Single and paired substitutions in a nanobody designed against a Rikenellaceae RNA-binding protein

The starting design is a 113-residue nanobody (VHH) directed at an RNA-binding protein from Rikenellaceae, of which the sequence here may be a single domain. All structures, and the effect of every sequence change, are inferred by computational prediction rather than measured. Each chain is numbered sequentially, without an antibody numbering scheme.

Target sequence: MRRSRPMSIGELWSGFVEENPTRMRRLAEARIPDLWPEVVGPGAASLTRSLTMRNGVLYVALTSSVARHDIFMRRTELRHRLNELLGMNVVSNIIVK

Starting nanobody sequence: DVQLVESGGGLVQPGGSLRLSCAASESISLYFFMAWYRQGPGEQRELVAVIALYGIANYADSVKGRFTISRDNAKNMVYLLMSNLRPEDTAVYYCNRGSGGPWGQGTQVTVSS

Structure prediction before any mutation:
């Protein structure tokens, strides 16, 4: 009677989200500024000028070329960590400006 | 890195109630979702309930109306209030953030007369 394998929260949440798909995604995206210091650390966070989400892409503007290089090299790790905390594949790519 | 410790399980008669607790080693406000899973004998682990950061919750059909998930971000706790328990609710219950965290030891719930 029970399912043959466990589902991720994202998979099981999909039925619930179908009633409010844009709202749930928007709520998750709104958490990114509060999560950013946790995933990059306080140093890089203090050097971040802006964070903007557009079509699943997180645009990060930093005030230092050293910080830009560091975040650029960590793009895949940071995307994965953000989506883990969000429980959804919200961020598809990170672009460093 | 998060450690989640479940407690509150036990032996209860059919129709009884239990409140499970989950203590987290770091702020659960970081996690958009928190969830309870359960695993019965010889079965795969299954999602029981999920709660979003702002209190929106969803439940497996088998427990709707009987179980209530809640989270207290200030106390760093997640709860599962189980009422009108049935023998088929017998399982080890686990809390989790749902997407890659480690599993704890869980807490055993046994519903038997």
């Amino acid at each position: 009677m029970r399912r043959s394998r466990p589902m991720s929260i994202g998979e099981l949440w999909s039925g619930f989200v179908e009633e409010n798909p844009t709202r749930m995604r928007r709520l998750a995206e709104a958490r990114i500024p509060d999560l950013w210091p946790e995933v990059v650390g306080p140093g890089a966070a203090s050097l971040t000028r802006s964070l903007t989400m557009r079509n699943g892409v997180l645009y990060v503007a930093l005030t230092s070329s050293v910080a830009r290089h560091d975040i650029f090299m960590r793009r895949t790790e940071l995307r994965h960590r953000l989506n883990e905390l969000l429980g959804m594949n919200v961020v598809s790519n990170i672009i460093v400006k | 890195d998060v450690q989640l410790v479940e407690s509150g399980g036990g032996l209860v008669q059919p129709g009884g109630s239990l409140r499970l607790s989950c203590a987290a080693s770091e702020s659960i406000s970081l996690y958009f979702f928190m969830a309870w899973y359960r695993q019965g004998p010889g079965e795969q682990r299954e999602l029981v309930a999920v709660i979003a950061l702002y209190g929106i919750a969803n439940y497996a059909d088998s427990v709707k109306g009987r179980f209530t998930i809640s989270r207290d971000n200030a106390k760093n706790m997640v709860y599962l209030l189980m009422s009108n328990l049935r023998p088929e609710d017998t399982a080890v219950y686990y809390c989790n953030r749902g997407s890659g965290g480690p599993w704890g030891q869980g807490t055993q719930v046994t519903v038997s007369s």

The nanobody sits against a largely helical surface. In CDR1, F32 lies among target M24, L27, A28, R31, L86 and M88 and forms a backbone-to-backbone hydrogen bond with target L85, while F33 rests on target W13, G87 and M88. Nanobody L30 and Y31 meet target E38 and L85, respectively. The backbone of nanobody S29 hydrogen-bonds to target R31, and nanobody E26 lies near the like charge of target E38.

In CDR2, V50 contacts target W13, L53 target R31, Y54 target L27, and I56 and N58 target F16. Framework L47 leans on target L12, and R97 of CDR3 forms a salt bridge with target E84.

Every substitution below is in the nanobody. Each step is made on, and compared with, the parent sequence, meaning the best design up to that point.

Step 1. F33→V, in CDR1, is predicted to be severely damaging. The parent phenylalanine spans target W13 and the loop residues G87 and M88, whereas the valine variant cannot be placed on the target with confidence. Valine is hydrophobic but short and branched, and probably cannot bridge the helix and the loop. F33 is retained.

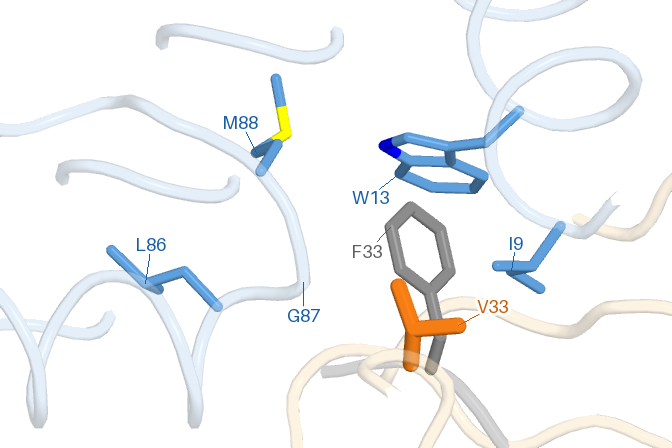
F33→V near target I9, W13, L86, G87 and M88, with the old side chain in gray, the new one in orange and target residues in blue. Throughout, dashed lines are the polar contacts of just the one model drawn; the discussion ignores those that don't recur across predictions.

Step 2. F33→W, at the same CDR1 position, gives a far poorer predicted binder. Again no reliable pose emerges to replace the contacts with target W13, G87 and M88. Tryptophan is aromatic but has a larger, double ring, so together with step 1 this suggests a space that requires a particular size and shape. The parent sequence is unchanged.

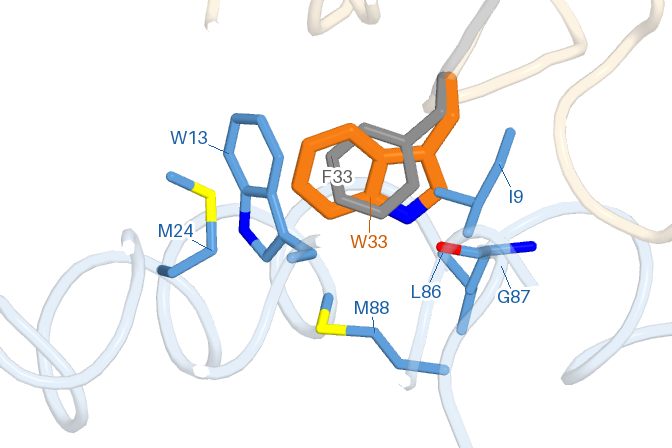
F33→W, with the variant laid onto the earlier design's pose, near target W13, M24, G87 and M88.

Step 3. I56→A in CDR2, together with S99→K in CDR3, is predicted to be advantageous. I56 lies against target F16, while the smaller alanine contacts target W13 instead, which may let CDR2 settle more closely on that helix. S99 only grazes target E84, and the lysine makes no persistent contact, so there is no evidence of a new salt bridge. The gain cannot be assigned to either substitution alone. Both enter the parent sequence, in which F33 also reaches target I9 and M24.

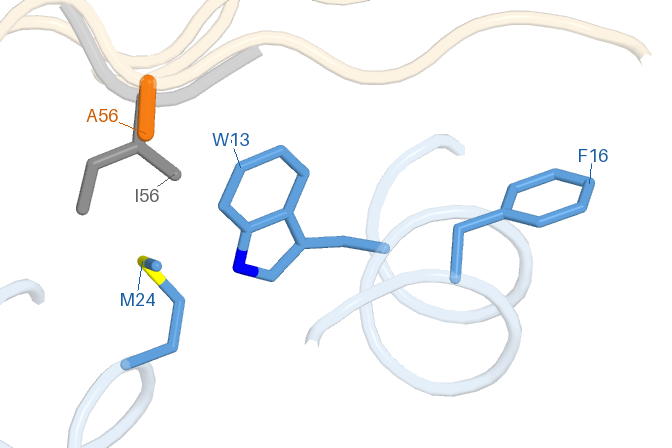
I56→A beside target W13, F16 and M24.

Step 4. The CDR3 substitution R97→S is predicted to be tolerated. Arginine lies along target E84 and pairs with its charge; serine loses both interactions and merely brushes target I9. The salt bridge therefore seems to contribute little, as is common when charged groups can be solvated by water instead. With no gain from the change, R97 stays.

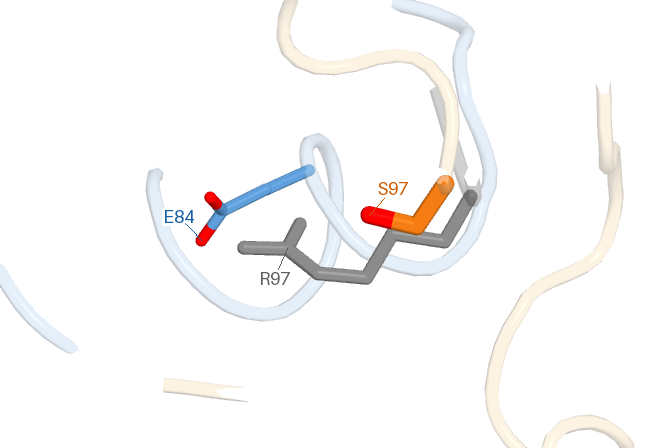
R97→S and target E84.

Step 5. Combining N58→R and Y59→N, both in CDR2, leaves predicted binding essentially unchanged. N58 contacts target W13 and F16, and the arginine keeps only F16, against which its long aliphatic stem could lie. Y59 has no lasting contact, and its replacement makes only a glancing one with target L12. This end of CDR2 appears permissive, but neither substitution is carried forward.

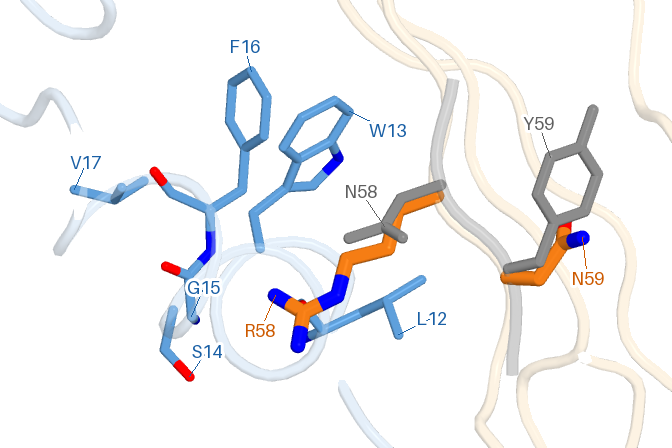
N58→R and Y59→N alongside the target stretch from L12 to V17.

Step 6. With F32→L in CDR1, the nanobody is a much poorer predicted binder. The phenylalanine is surrounded by target M24, L27, A28, R31, L86 and M88, and its backbone bonds to target L85. The leucine variant has no well-defined pose. Leucine preserves hydrophobicity but lacks the broad, flat ring, which is probably needed to fill this pocket and may also steady the backbone hydrogen bond. The parent sequence keeps F32.

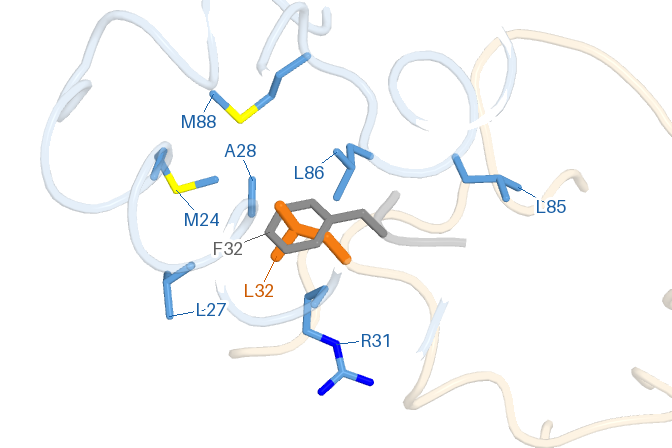
F32→L among target M24, L27, A28, R31, L85, L86 and M88.

Step 7. V50→L, in CDR2, is predicted to be highly damaging. Valine fits against target I9, L12 and W13, whereas leucine meets W13 and F16, and the pose shifts. Nanobody F33 exchanges target I9 for F16, and nanobody A52 and A56 both lose target W13. One reading is that the longer side chain holds CDR2 away from the tryptophan, although the contacts do not establish the cause. The substitution is discarded.

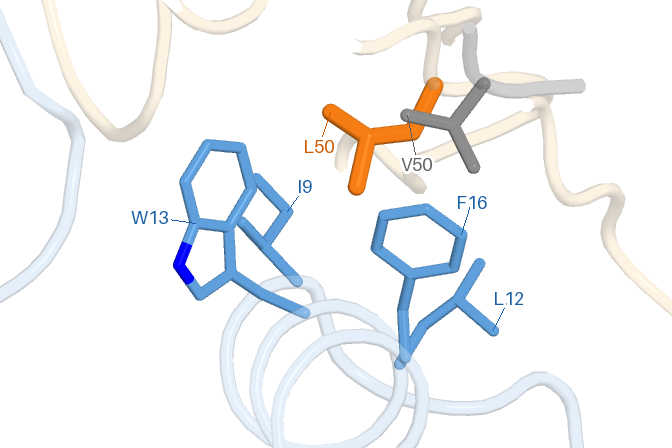
V50→L against target I9, L12, W13 and F16.

Step 8. The CDR1 pair L30→H and F33→N yields a far poorer predicted binder. In the parent, L30 touches target E38, and F33 sits among target I9, W13, M24, G87 and M88. The variant adopts no dependable pose. A small polar amide is a poor match for the mostly nonpolar surroundings of position 33, and steps 1 and 2 make this the likelier cause, but the histidine is not tested separately. Neither is kept.

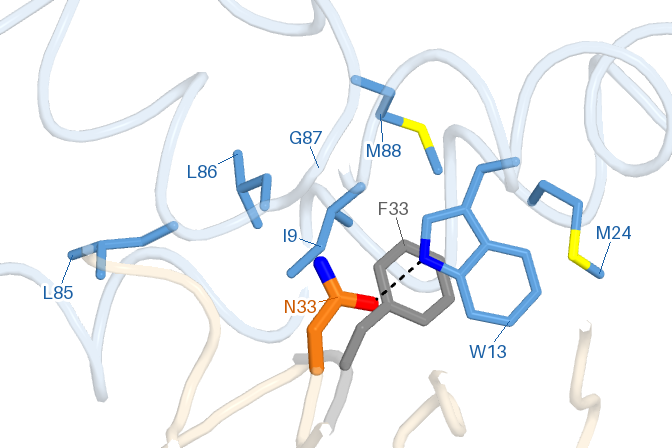
F33→N near target I9, W13, M24, G87 and M88.

Step 9. L30→Y in CDR1 with Y54→G in CDR2 is predicted to be very damaging. Leucine's contact with target E38 gives way to faint tyrosine contacts with target L35, E38 and L85. Y54 covers target M24 and L27, and glycine, having no side chain, leaves them. The pose moves: nanobody F33 gains target F16, F33 and V50 lose target I9, and A52 loses target W13. Lost hydrophobic cover at position 54 and excess bulk at position 30 are both plausible causes, and the parent sequence stands.

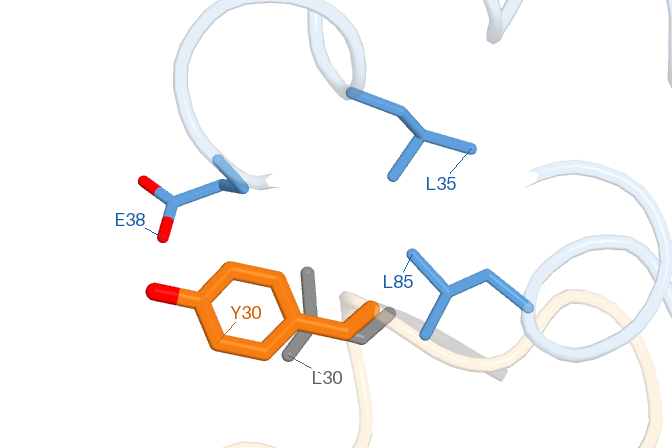
L30→Y beside target L35, E38 and L85.

Step 10. A variant carrying F33→V in CDR1 and Y54→W in CDR2 is a much poorer predicted binder. Its placement is uncertain, so neither the hydrophobic contacts of F33 nor those of Y54 with target M24 and L27 can be followed. F33→V alone has a similarly large effect in step 1 and could account for the whole loss. Little is learned about tryptophan at position 54, and both changes are dropped.

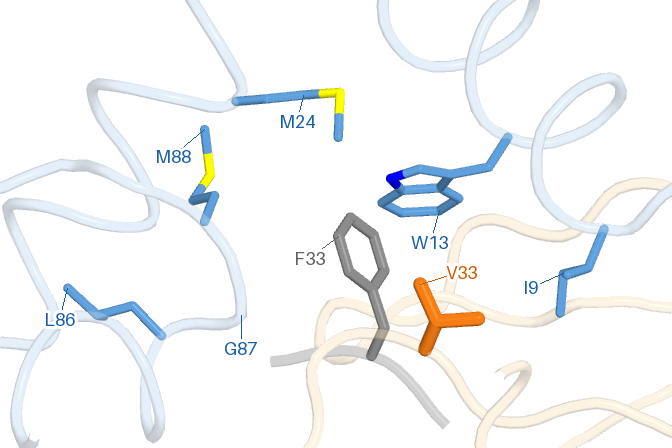
F33→V with target I9, W13, M24, L86, G87 and M88.

Step 11. L53→F, in CDR2, is predicted to be advantageous. Both side chains lie against target R31, but an aromatic ring offers the arginine a wider face and the possibility of a cation–π interaction, which may explain the gain. The pose also adjusts: nanobody F33 and V50 move from target I9 to F16, and A52 loses target W13. Similar rearrangements accompany the losses in steps 7 and 9, so the shift alone does not account for the outcome. F53 joins the parent sequence.

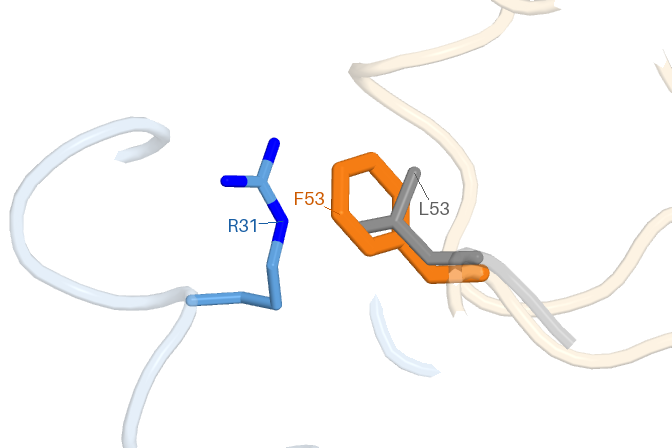
L53→F against target R31.

Step 12. A57→F, also in CDR2, is predicted to be tolerated. Alanine makes marginal contact with target F16, and the phenylalanine finds no stable partner. The pose changes, with nanobody F33 trading target F16 for V17, A35 gaining target W13, and L47 losing target I9. Nanobody Q44 replaces E46 against target P6. The added ring presumably points away from the interface, and the rearrangement brings no net benefit, so A57 remains.

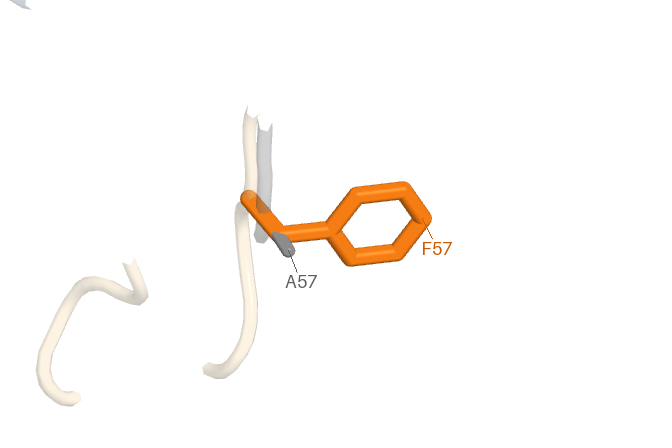
A57→F, with the old binder laid onto the new pose and no target residue close enough to be drawn.

Step 13. Introducing F33→Y into CDR1 produces a far poorer predicted binder. Tyrosine preserves the contacts with target W13, G87 and M88 but loses target F16, as does nanobody V50. The only chemical difference is a hydroxyl group, which may crowd the site or be buried without a hydrogen-bond partner. Even this close analogue does not appear to replace phenylalanine, and F33 is retained.

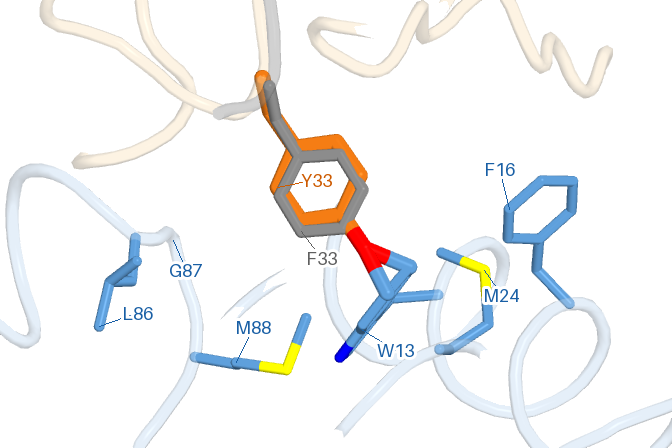
F33→Y among target W13, F16, M24, L86, G87 and M88.

Step 14. The CDR2 substitutions F53→A and A57→T are together predicted to be severely damaging. Alanine no longer reaches target R31, threonine loses the slight contact with target F16, and framework E46 leaves target P6. Position 57 accepts a much larger residue in step 12, while position 53 benefits from a ring in step 11. Removal of that ring is thus the more probable cause, although an effect of threonine is not excluded. The parent sequence is unchanged.

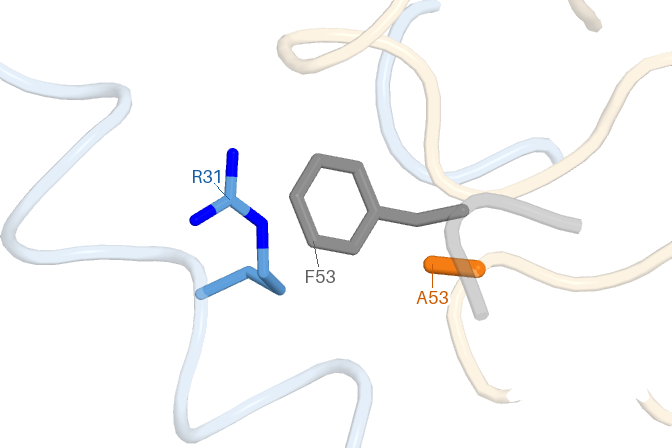
F53→A and target R31.

Step 15. L30→V in CDR1, paired with G98→K in CDR3, is predicted to be tolerated. Valine keeps leucine's contact with target E38 and adds target L35 and L85. G98 scarcely meets target I9, whereas lysine lies against target G87 and hydrogen-bonds to its backbone. Meanwhile, nanobody F33 loses target F16 and E46 loses target P6. The gains and losses may cancel, or the new contacts may simply be worth little. Neither substitution is adopted.

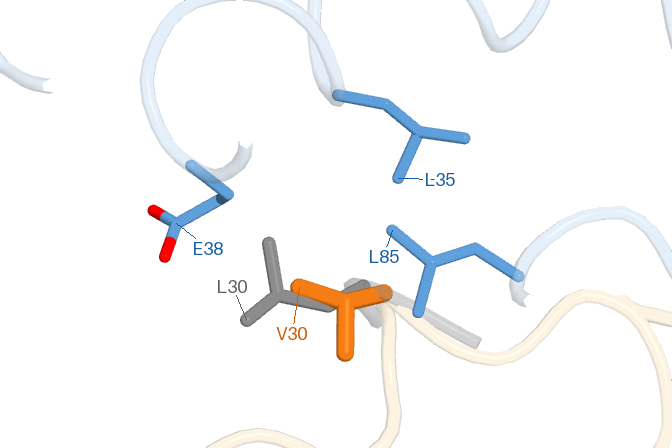
L30→V next to target L35, E38 and L85.

Step 16. F33→T in CDR1 and K99→Y in CDR3 make a much poorer predicted binder. The parent F33 contacts target W13, F16, G87 and M88, and K99 has no regular partner; the variant cannot be positioned reliably. Threonine resembles valine in shape and is more polar, so the loss is consistent with every other replacement of F33. Any effect of the tyrosine is obscured, and the parent sequence is kept.

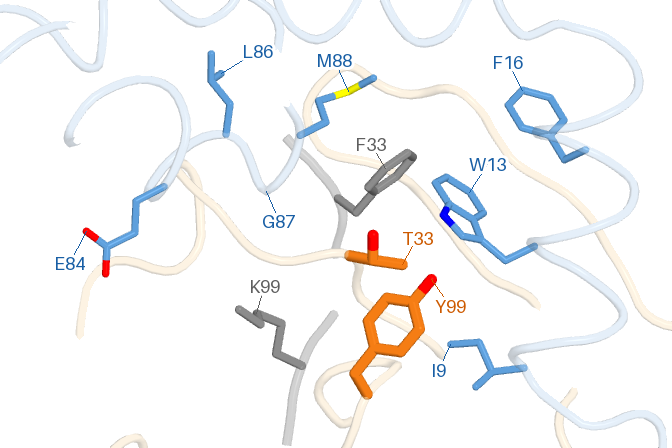
F33→T and K99→Y, with target W13, F16, E84, G87 and M88.

Step 17. Y31→S in CDR1 with Y54→P in CDR2 is predicted to be damaging, though less so than the other losses. Y31 rests on target L85, which serine only skims. Y54 rests on target L27, a contact that proline does not maintain, and proline also constrains the loop backbone. Each change takes an aromatic ring off a leucine, so either or both may be responsible. Both tyrosines stay.

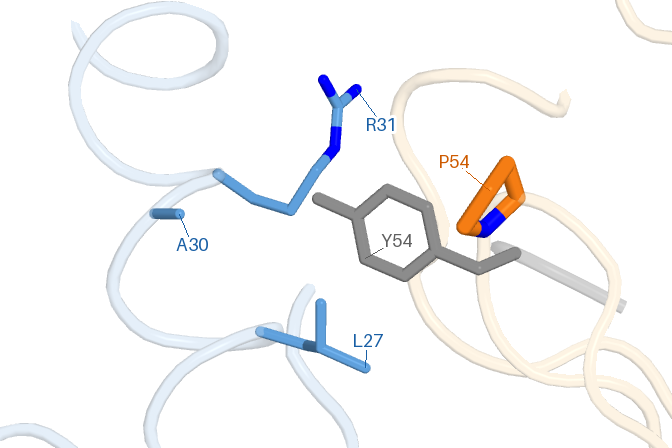
Y54→P near target L27, A30 and R31.

The best design overall is that of step 11, carrying L53→F, I56→A and S99→K. It is a far better predicted binder than the starting design, and its interface is modelled with confidence.

Final nanobody sequence: DVQLVESGGGLVQPGGSLRLSCAASESISLYFFMAWYRQGPGEQRELVAVIAFYGAANYADSVKGRFTISRDNAKNMVYLLMSNLRPEDTAVYYCNRGKGGPWGQGTQVTVSS

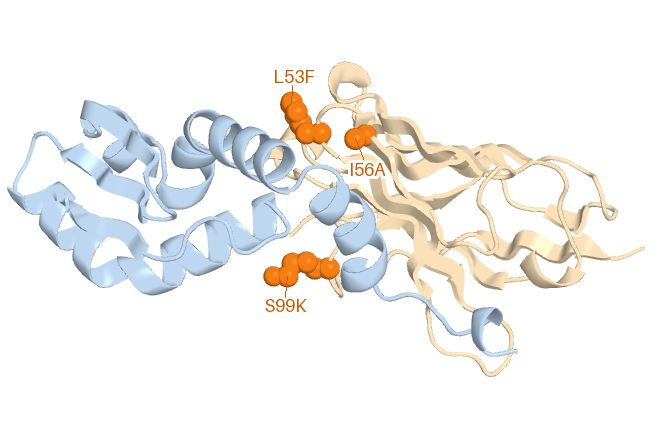
The final complex, with the target in pale blue, the nanobody in pale orange and the side chains that differ from the start as orange spheres.

For this target, the predictions favor a hydrophobic core built on two adjacent CDR1 phenylalanines. Nanobody F32 fills the pocket lined by target M24, L27, A28, R31, L86 and M88, with its backbone bonded to target L85. Nanobody F33 bridges target W13 and F16 to the loop at G87 and M88. Around this core, they favor an aromatic ring at nanobody position 53 against target R31 and a compact valine at position 50 beside the helix bearing target W13 and F16. Alanine at 56 with lysine at 99, and the retention of tyrosines at 31 and 54 over target L85 and L27, are also favored, though supported only by paired changes.

Nanobody positions 57 to 59, 97 and 98 appear more permissive, and neither the salt bridge to target E84 nor an added hydrogen bond to target G87 shows a clear predicted benefit. The changes to avoid are leucine at nanobody position 32 or 50, any smaller, larger or more polar replacement for F33, and, with less certainty, removal of the rings at 31, 53 and 54.